Engineer: The target is the bacterial ribosome-associated translation inhibitor RaiA: MKVTLTTRHFEPTQALKERIDKKLGRLDKFGRIDHLEIILELDGRIRKAELIAKLRHEVLTAKGEDHNIYNAFLIAYRKLEHQLRNYEERITSHHK

The starting antibody Fv, numbered sequentially along each chain, is: VH: EVQLVESGGGLVQPGGSLRLSCAASGFTVRNIEIHWVRQAPGKGLEWLGEIDAEEGETDYADSVKGRFTISADTSKNTAYLQMNSLRAEDTAVYYCARDPEFSYSRALGYWGQGTLVTVSS VL: DIQMTQSPSSLSASVGDRVTITCRASQDIRNGLAWYQQKPGKAPKLLIYSANSRQSGVPSRFSGSGSGTDFTLTISSLQPEDFATYYCQQYRSDINTFGQGTKVEIK

Analyst: Every structure and binding outcome here is computed from models of the complex, not measured.

Engineer: True or false: combining VH Asn31→Asp, VH Ser105→Thr and VL Gly32→Leu strengthens binding.

Analyst: False; predicted binding gets weaker. VH Asp31 keeps the asparagine's contact with target Arg19 and adds a salt bridge. VL Leu32 reaches target Asp28, where glycine had no steady partner, and VH Thr105 stays peripheral, like the serine. These contacts don't explain the decline, and the starting design remains the incumbent.

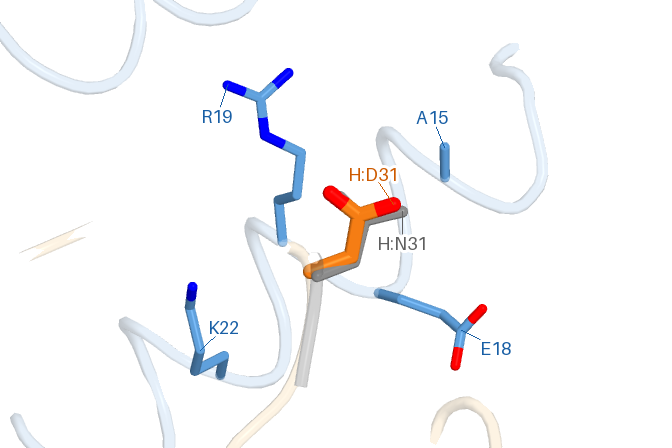
VH Asn31→Asp near target Ala15, Glu18, Arg19 and Lys22, with the old side chain gray, the new one orange and the target blue. The close-ups each come from a single predicted structure, whose polar contacts are dashed; a bond that most other predictions lack is treated as absent in the text.

Engineer: Does VH Tyr104→Asn reduce affinity?

Analyst: Yes, it sharply reduces predicted affinity. This CDR-H3 tyrosine lies against target Val3, Asp21 and Leu24 and makes a backbone hydrogen bond to Asp21. The variant cannot be placed reliably on the target, probably because a small polar amide cannot cover that partly hydrophobic patch as a ring does.

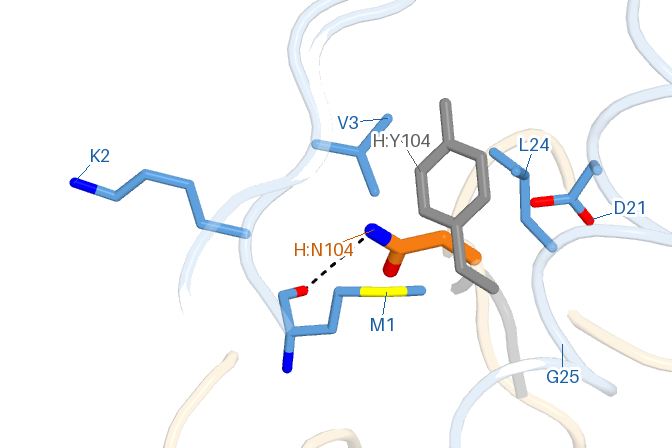
VH Tyr104→Asn with target residues including Val3, Asp21 and Leu24.

Engineer: Suppose VH Ser103→Asn is introduced next door. What happens?

Analyst: Binding is expected to weaken. The serine only grazes target Asp21, yet with asparagine no convincing bound arrangement emerges. So faint a contact explains little; the larger side chain may disturb the loop between VH Phe102 and VH Tyr104, which both hydrogen-bond to that aspartate through their backbones.

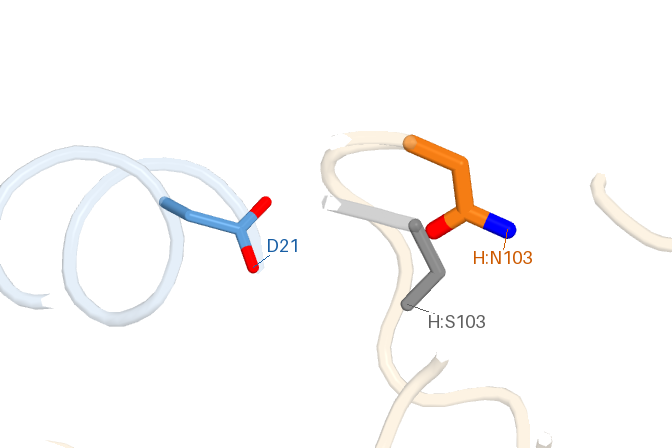
VH Ser103→Asn beside target Asp21.

Engineer: True or false: VH Ser105→Thr alone strengthens binding.

Analyst: False; modelled binding is essentially unchanged. Serine brushes target Asp21 and Gly25, and threonine brushes only Gly25. This CDR-H3 position seems to have room for an extra methyl group without gaining from it. The incumbent keeps serine.

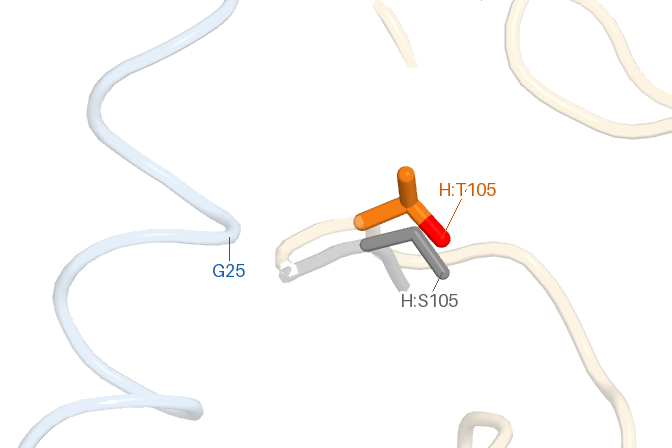
VH Ser105→Thr beside target Gly25.

Engineer: Do VH Glu33→Tyr, VH Glu54→Asp and VL Asp94→Glu together reduce affinity?

Analyst: Yes, predicted affinity falls steeply. All three original residues form salt bridges: VH Glu33 with target Arg26, VH Glu54 with target Arg19 and Lys22, and VL Asp94 with target Arg26 and Lys29. Removing one charge and changing the reach of two others could unravel that network. However, the variant's placement is too uncertain to show new contacts, and no mutation can be blamed individually.

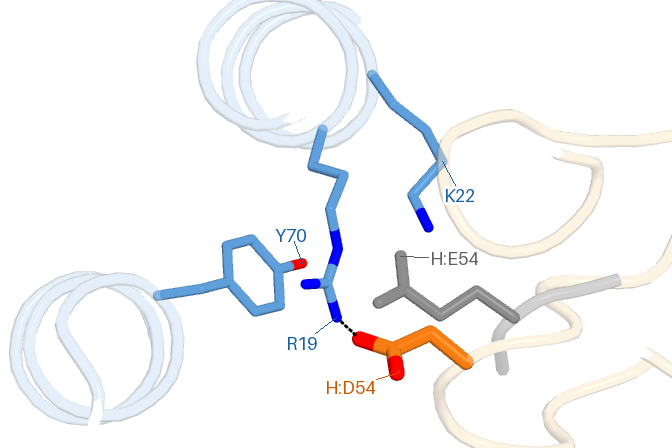
VH Glu54→Asp with target Arg19, Lys22 and Tyr70.

Engineer: Suppose CDR-H1 takes VH Arg30→Phe, VH Asn31→Asp and VH Ile32→Val. What happens to binding?

Analyst: It is predicted to improve, and this variant becomes the incumbent. VH Phe30 keeps the arginine's backbone hydrogen bond to target Lys22, and VH Val32 meets target Glu18 as isoleucine did. VH Asp31 adds a salt bridge to its existing contact with target Arg19 and also reaches target Ala15. Nearby, VH Glu54 gains a hydrogen bond to target Tyr70. A more negative loop plausibly suits this helix's basic residues, though the credit belongs to the mutations as a set.

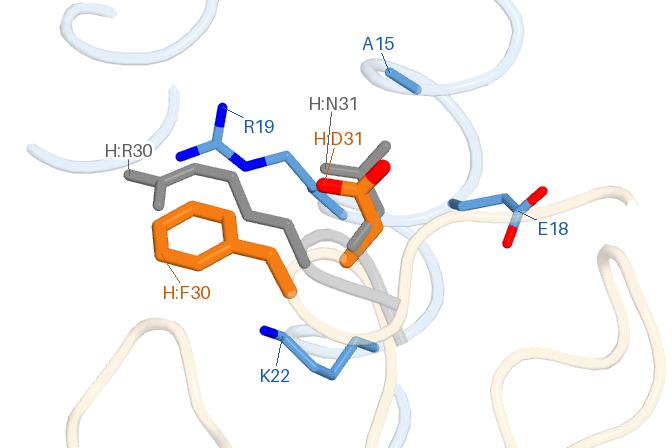
VH Asn31→Asp and VH Arg30→Phe with target Ala15, Glu18, Arg19 and Lys22.

Engineer: True or false: adding just VL Gly32→Leu strengthens binding.

Analyst: False; computed binding gets weaker. Glycine at this CDR-L1 position has no lasting contact, whereas leucine rests against target Asp28 and Lys29. Meanwhile, target Arg26 loses its salt bridges to VH Asp59 and VL Asp94 and gains one to VH Asp52. The added bulk seems to rearrange the charged network, though that need not be the cause of the decline.

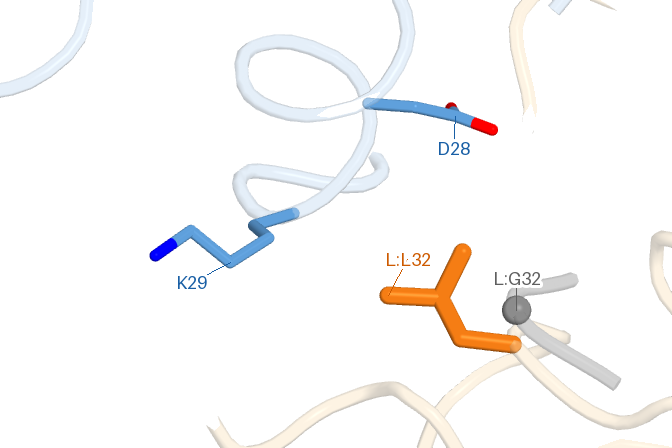
VL Gly32→Leu with target Asp28 and Lys29.

Engineer: Does VH Glu33→Ser reduce affinity?

Analyst: Yes, the prediction is that it does. This CDR-H1 glutamate lies along target Lys22 and forms a salt bridge with target Arg26. Serine scarcely reaches either, which suggests that length and negative charge are useful here.

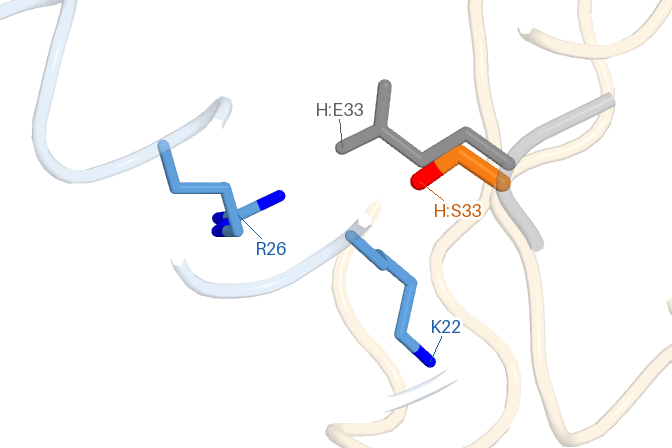
VH Glu33→Ser with target Lys22 and Arg26.

Engineer: Suppose VH Phe27→Tyr, VH Asp52→Glu and VL Asp94→Glu come in together. What happens?

Analyst: Binding is expected to weaken greatly. In the incumbent, VH Phe27 just skims target Glu18, VH Asp52 pairs with target Lys22, and VL Asp94 pairs with target Arg26 and Lys29. The variant yields no trustworthy complex. Since every charge is preserved, fit is the likelier problem: the longer acids may misplace their carboxylates, though the new hydroxyl could also contribute.

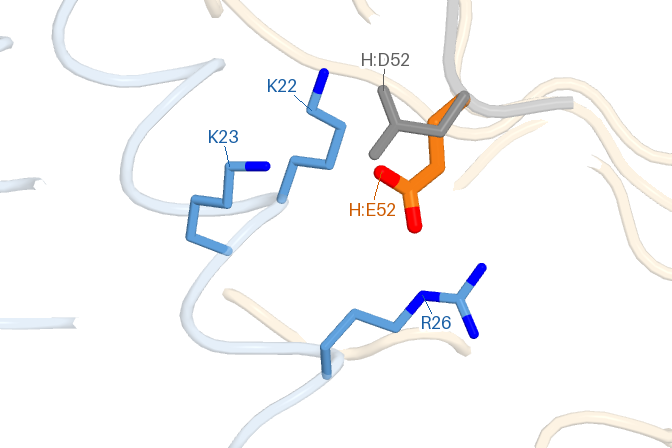
VH Asp52→Glu, overlaid on the incumbent's pose, with target Lys22, Lys23 and Arg26.

Engineer: True or false: VH Phe27→Leu strengthens binding.

Analyst: False; binding weakens in the model. Phenylalanine has a marginal contact with target Glu18, and leucine has no consistent one. That hardly accounts for the result, so the ring may instead help support the shape of CDR-H1.

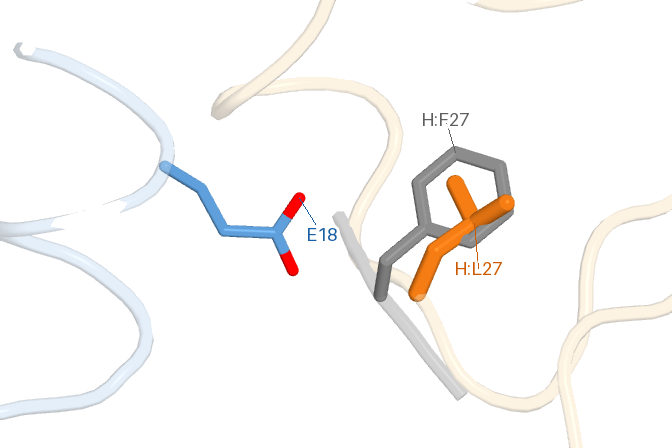
VH Phe27→Leu beside target Glu18.

Engineer: Does VH Asp99→His reduce affinity?

Analyst: No, it raises predicted affinity. The CDR-H3 aspartate sits close to target Asp21, negative against negative. Histidine, likely mostly neutral, touches target Asp21 and Lys22 only lightly. Elsewhere, VH Glu101 no longer crowds the like-charged target Glu18, and target Arg19 gains contact with VH Phe30 while losing its salt bridge to VH Glu54. The benefit probably comes from relieving repulsion. This variant is now the incumbent, with the earlier CDR-H1 mutations retained.

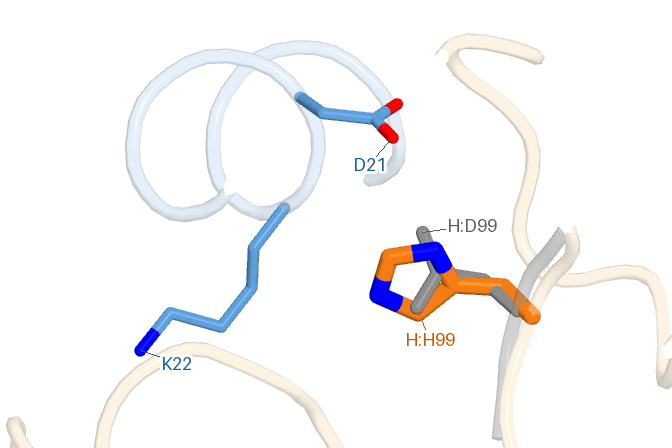
VH Asp99→His with target Asp21 and Lys22.

Engineer: Suppose VH Glu101→Pro, VH Ser105→Thr and VL Gly32→Leu are added. What happens?

Analyst: Little change in binding is predicted, so the incumbent stands. VH Glu101 grazes target Gln14 and Asp21, while proline grazes target Glu18 and Asp21. VH Thr105 keeps the serine's faint contacts. VL Leu32 again meets target Asp28 and Lys29, and target Arg26 switches from VH Asp59 to VH Asp52. Gains and losses may roughly cancel.

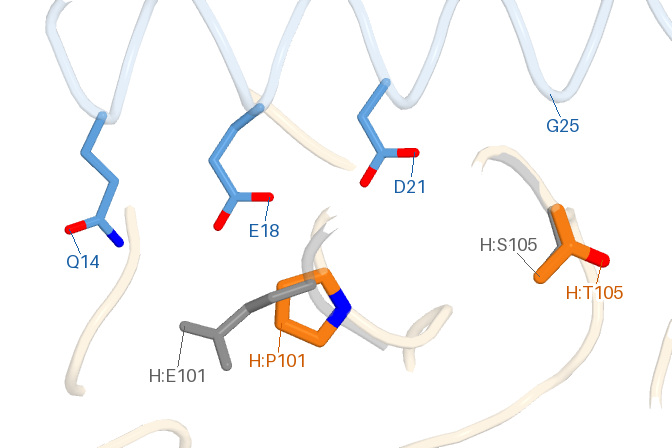
VH Glu101→Pro and VH Ser105→Thr with target Gln14, Glu18, Asp21 and Gly25.

Engineer: True or false: VH Ser105→Thr with VL Asn31→Ser and VL Gly32→Leu strengthens binding.

Analyst: False; computed binding stays about level, and the incumbent is kept. VL Ser31 gives up the asparagine's slight contacts with target Met1 and Asp28, VL Leu32 settles against target Asp28 and Lys29, and VH Thr105 behaves like serine. Target Arg26 exchanges salt bridges just as it does with the leucine alone, so that exchange does not always bring a net loss. New packing of VH Glu33 and VH Asp52 against that arginine may compensate.

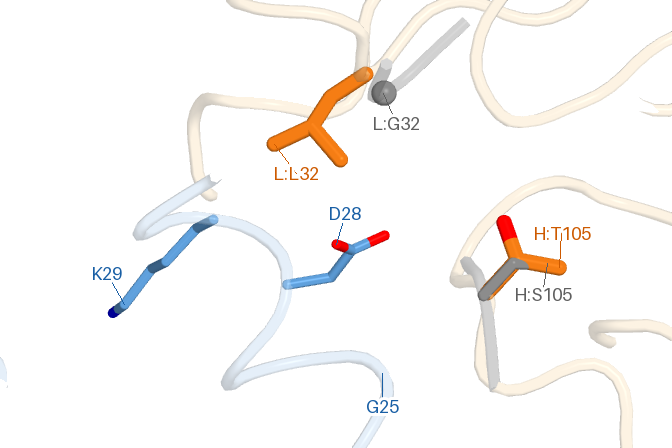
VH Ser105→Thr and VL Gly32→Leu with target Gly25, Asp28 and Lys29.

Engineer: Does VH Arg106→Thr reduce affinity?

Analyst: Yes, modelled affinity drops. This CDR-H3 arginine lies across target Gly25 and Arg26, despite sharing the latter's charge. Threonine removes that repulsion but keeps only the glycine contact. Salt bridges around target Arg26 shift, and VL Asp28 loses its bridge to target Arg32. The long side chain's packing appears to be worth more than its charge costs.

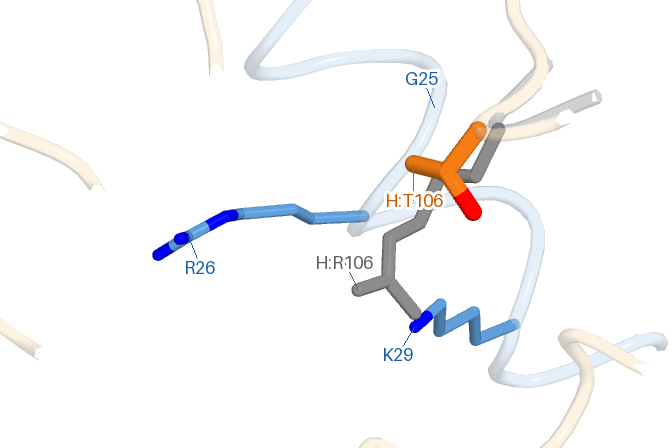
VH Arg106→Thr with target Gly25, Arg26 and Lys29.

Engineer: Suppose VH Phe30→Ser, VH Asp31→Asn and VH Val32→Ile are introduced. What happens?

Analyst: Binding is predicted to weaken. VH Ser30 loses the phenylalanine's contact with target Arg19 and its backbone hydrogen bond to target Lys22. VH Asn31 replaces repulsion from target Glu18 with a hydrogen bond, but forfeits the salt bridge to target Arg19 and the contact with target Ala15. VH Ile32 sits more snugly on target Glu18, while VH Glu54 leaves target Tyr70 for Arg19. This supports the incumbent's CDR-H1 combination without isolating any one residue.

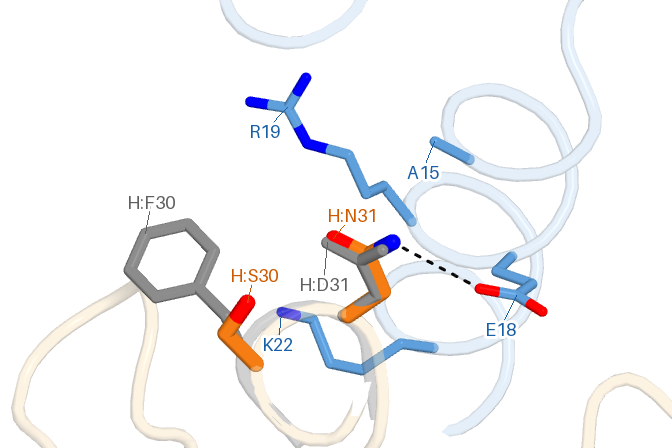
VH Asp31→Asn and VH Phe30→Ser with target Ala15, Glu18, Arg19 and Lys22.

Engineer: True or false: VH Asp52→Gly strengthens binding.

Analyst: False; predicted binding gets much weaker. The CDR-H2 aspartate presses against target Lys22 and forms a salt bridge with it, while glycine holds no stable contact. VH Glu55 picks up a bridge to that lysine, but VH Phe30 loses its hold on target Arg19 and Lys22. A neighbouring acid apparently cannot substitute, and glycine may also loosen the loop.

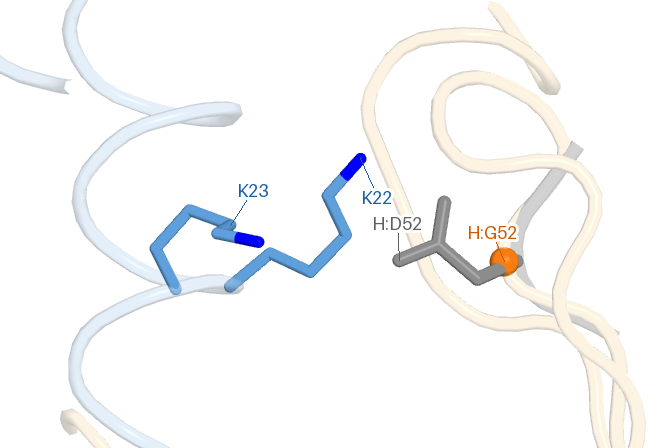
VH Asp52→Gly with target Lys22 and Lys23.

Engineer: Which design comes out best overall?

Analyst: The incumbent carrying VH Arg30→Phe, VH Asn31→Asp, VH Ile32→Val and VH Asp99→His. Its predicted binding is far better than the starting design's, with moderate confidence in the modelled interface. Its sequence is: VH: EVQLVESGGGLVQPGGSLRLSCAASGFTVFDVEIHWVRQAPGKGLEWLGEIDAEEGETDYADSVKGRFTISADTSKNTAYLQMNSLRAEDTAVYYCARHPEFSYSRALGYWGQGTLVTVSS VL: DIQMTQSPSSLSASVGDRVTITCRASQDIRNGLAWYQQKPGKAPKLLIYSANSRQSGVPSRFSGSGSGTDFTLTISSLQPEDFATYYCQQYRSDINTFGQGTKVEIK

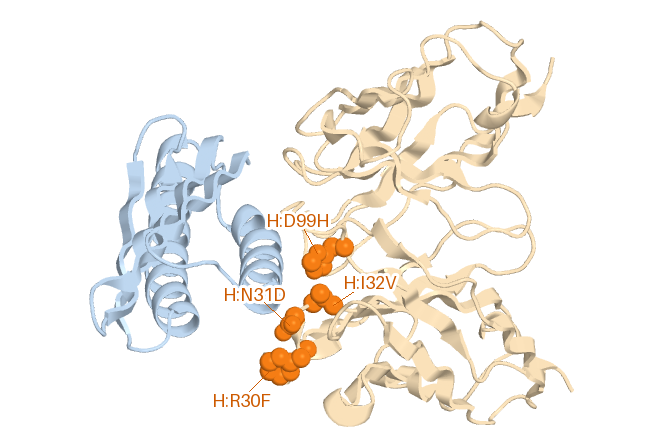
The whole final complex, with the target pale blue, the binder pale orange and the side chains that differ from the start as orange spheres.

Engineer: What does this target want from a binder?

Analyst: The predictions favor well-placed acids facing its basic helical surface. VH Asp31 pairs with target Arg19, VH Asp52 and VH Glu54 with target Lys22, and VH Glu55 with target Lys23. Target Arg26 draws in VH Glu33, VH Glu50, VH Asp59 and VL Asp94, the last of which also pairs with target Lys29. Among these, single mutations directly support VH Asp52 and VH Glu33.

They also favor an aromatic ring at VH 104 over target Val3 and Leu24, a long side chain at VH 106, and VH Phe30, Asp31 and Val32 as a group. Negative charge is not welcome everywhere: near target Asp21, histidine fares better than aspartate at VH 99.

They argue against trimming these anchors, and suggest caution with acid length, although that evidence comes only from combined mutations. Even positions with little target contact can be sensitive, so VH Phe27, VH Ser103 and VL Gly32 are best retained. Leucine at VL 32 adds contacts, yet no variant containing it improves predicted binding.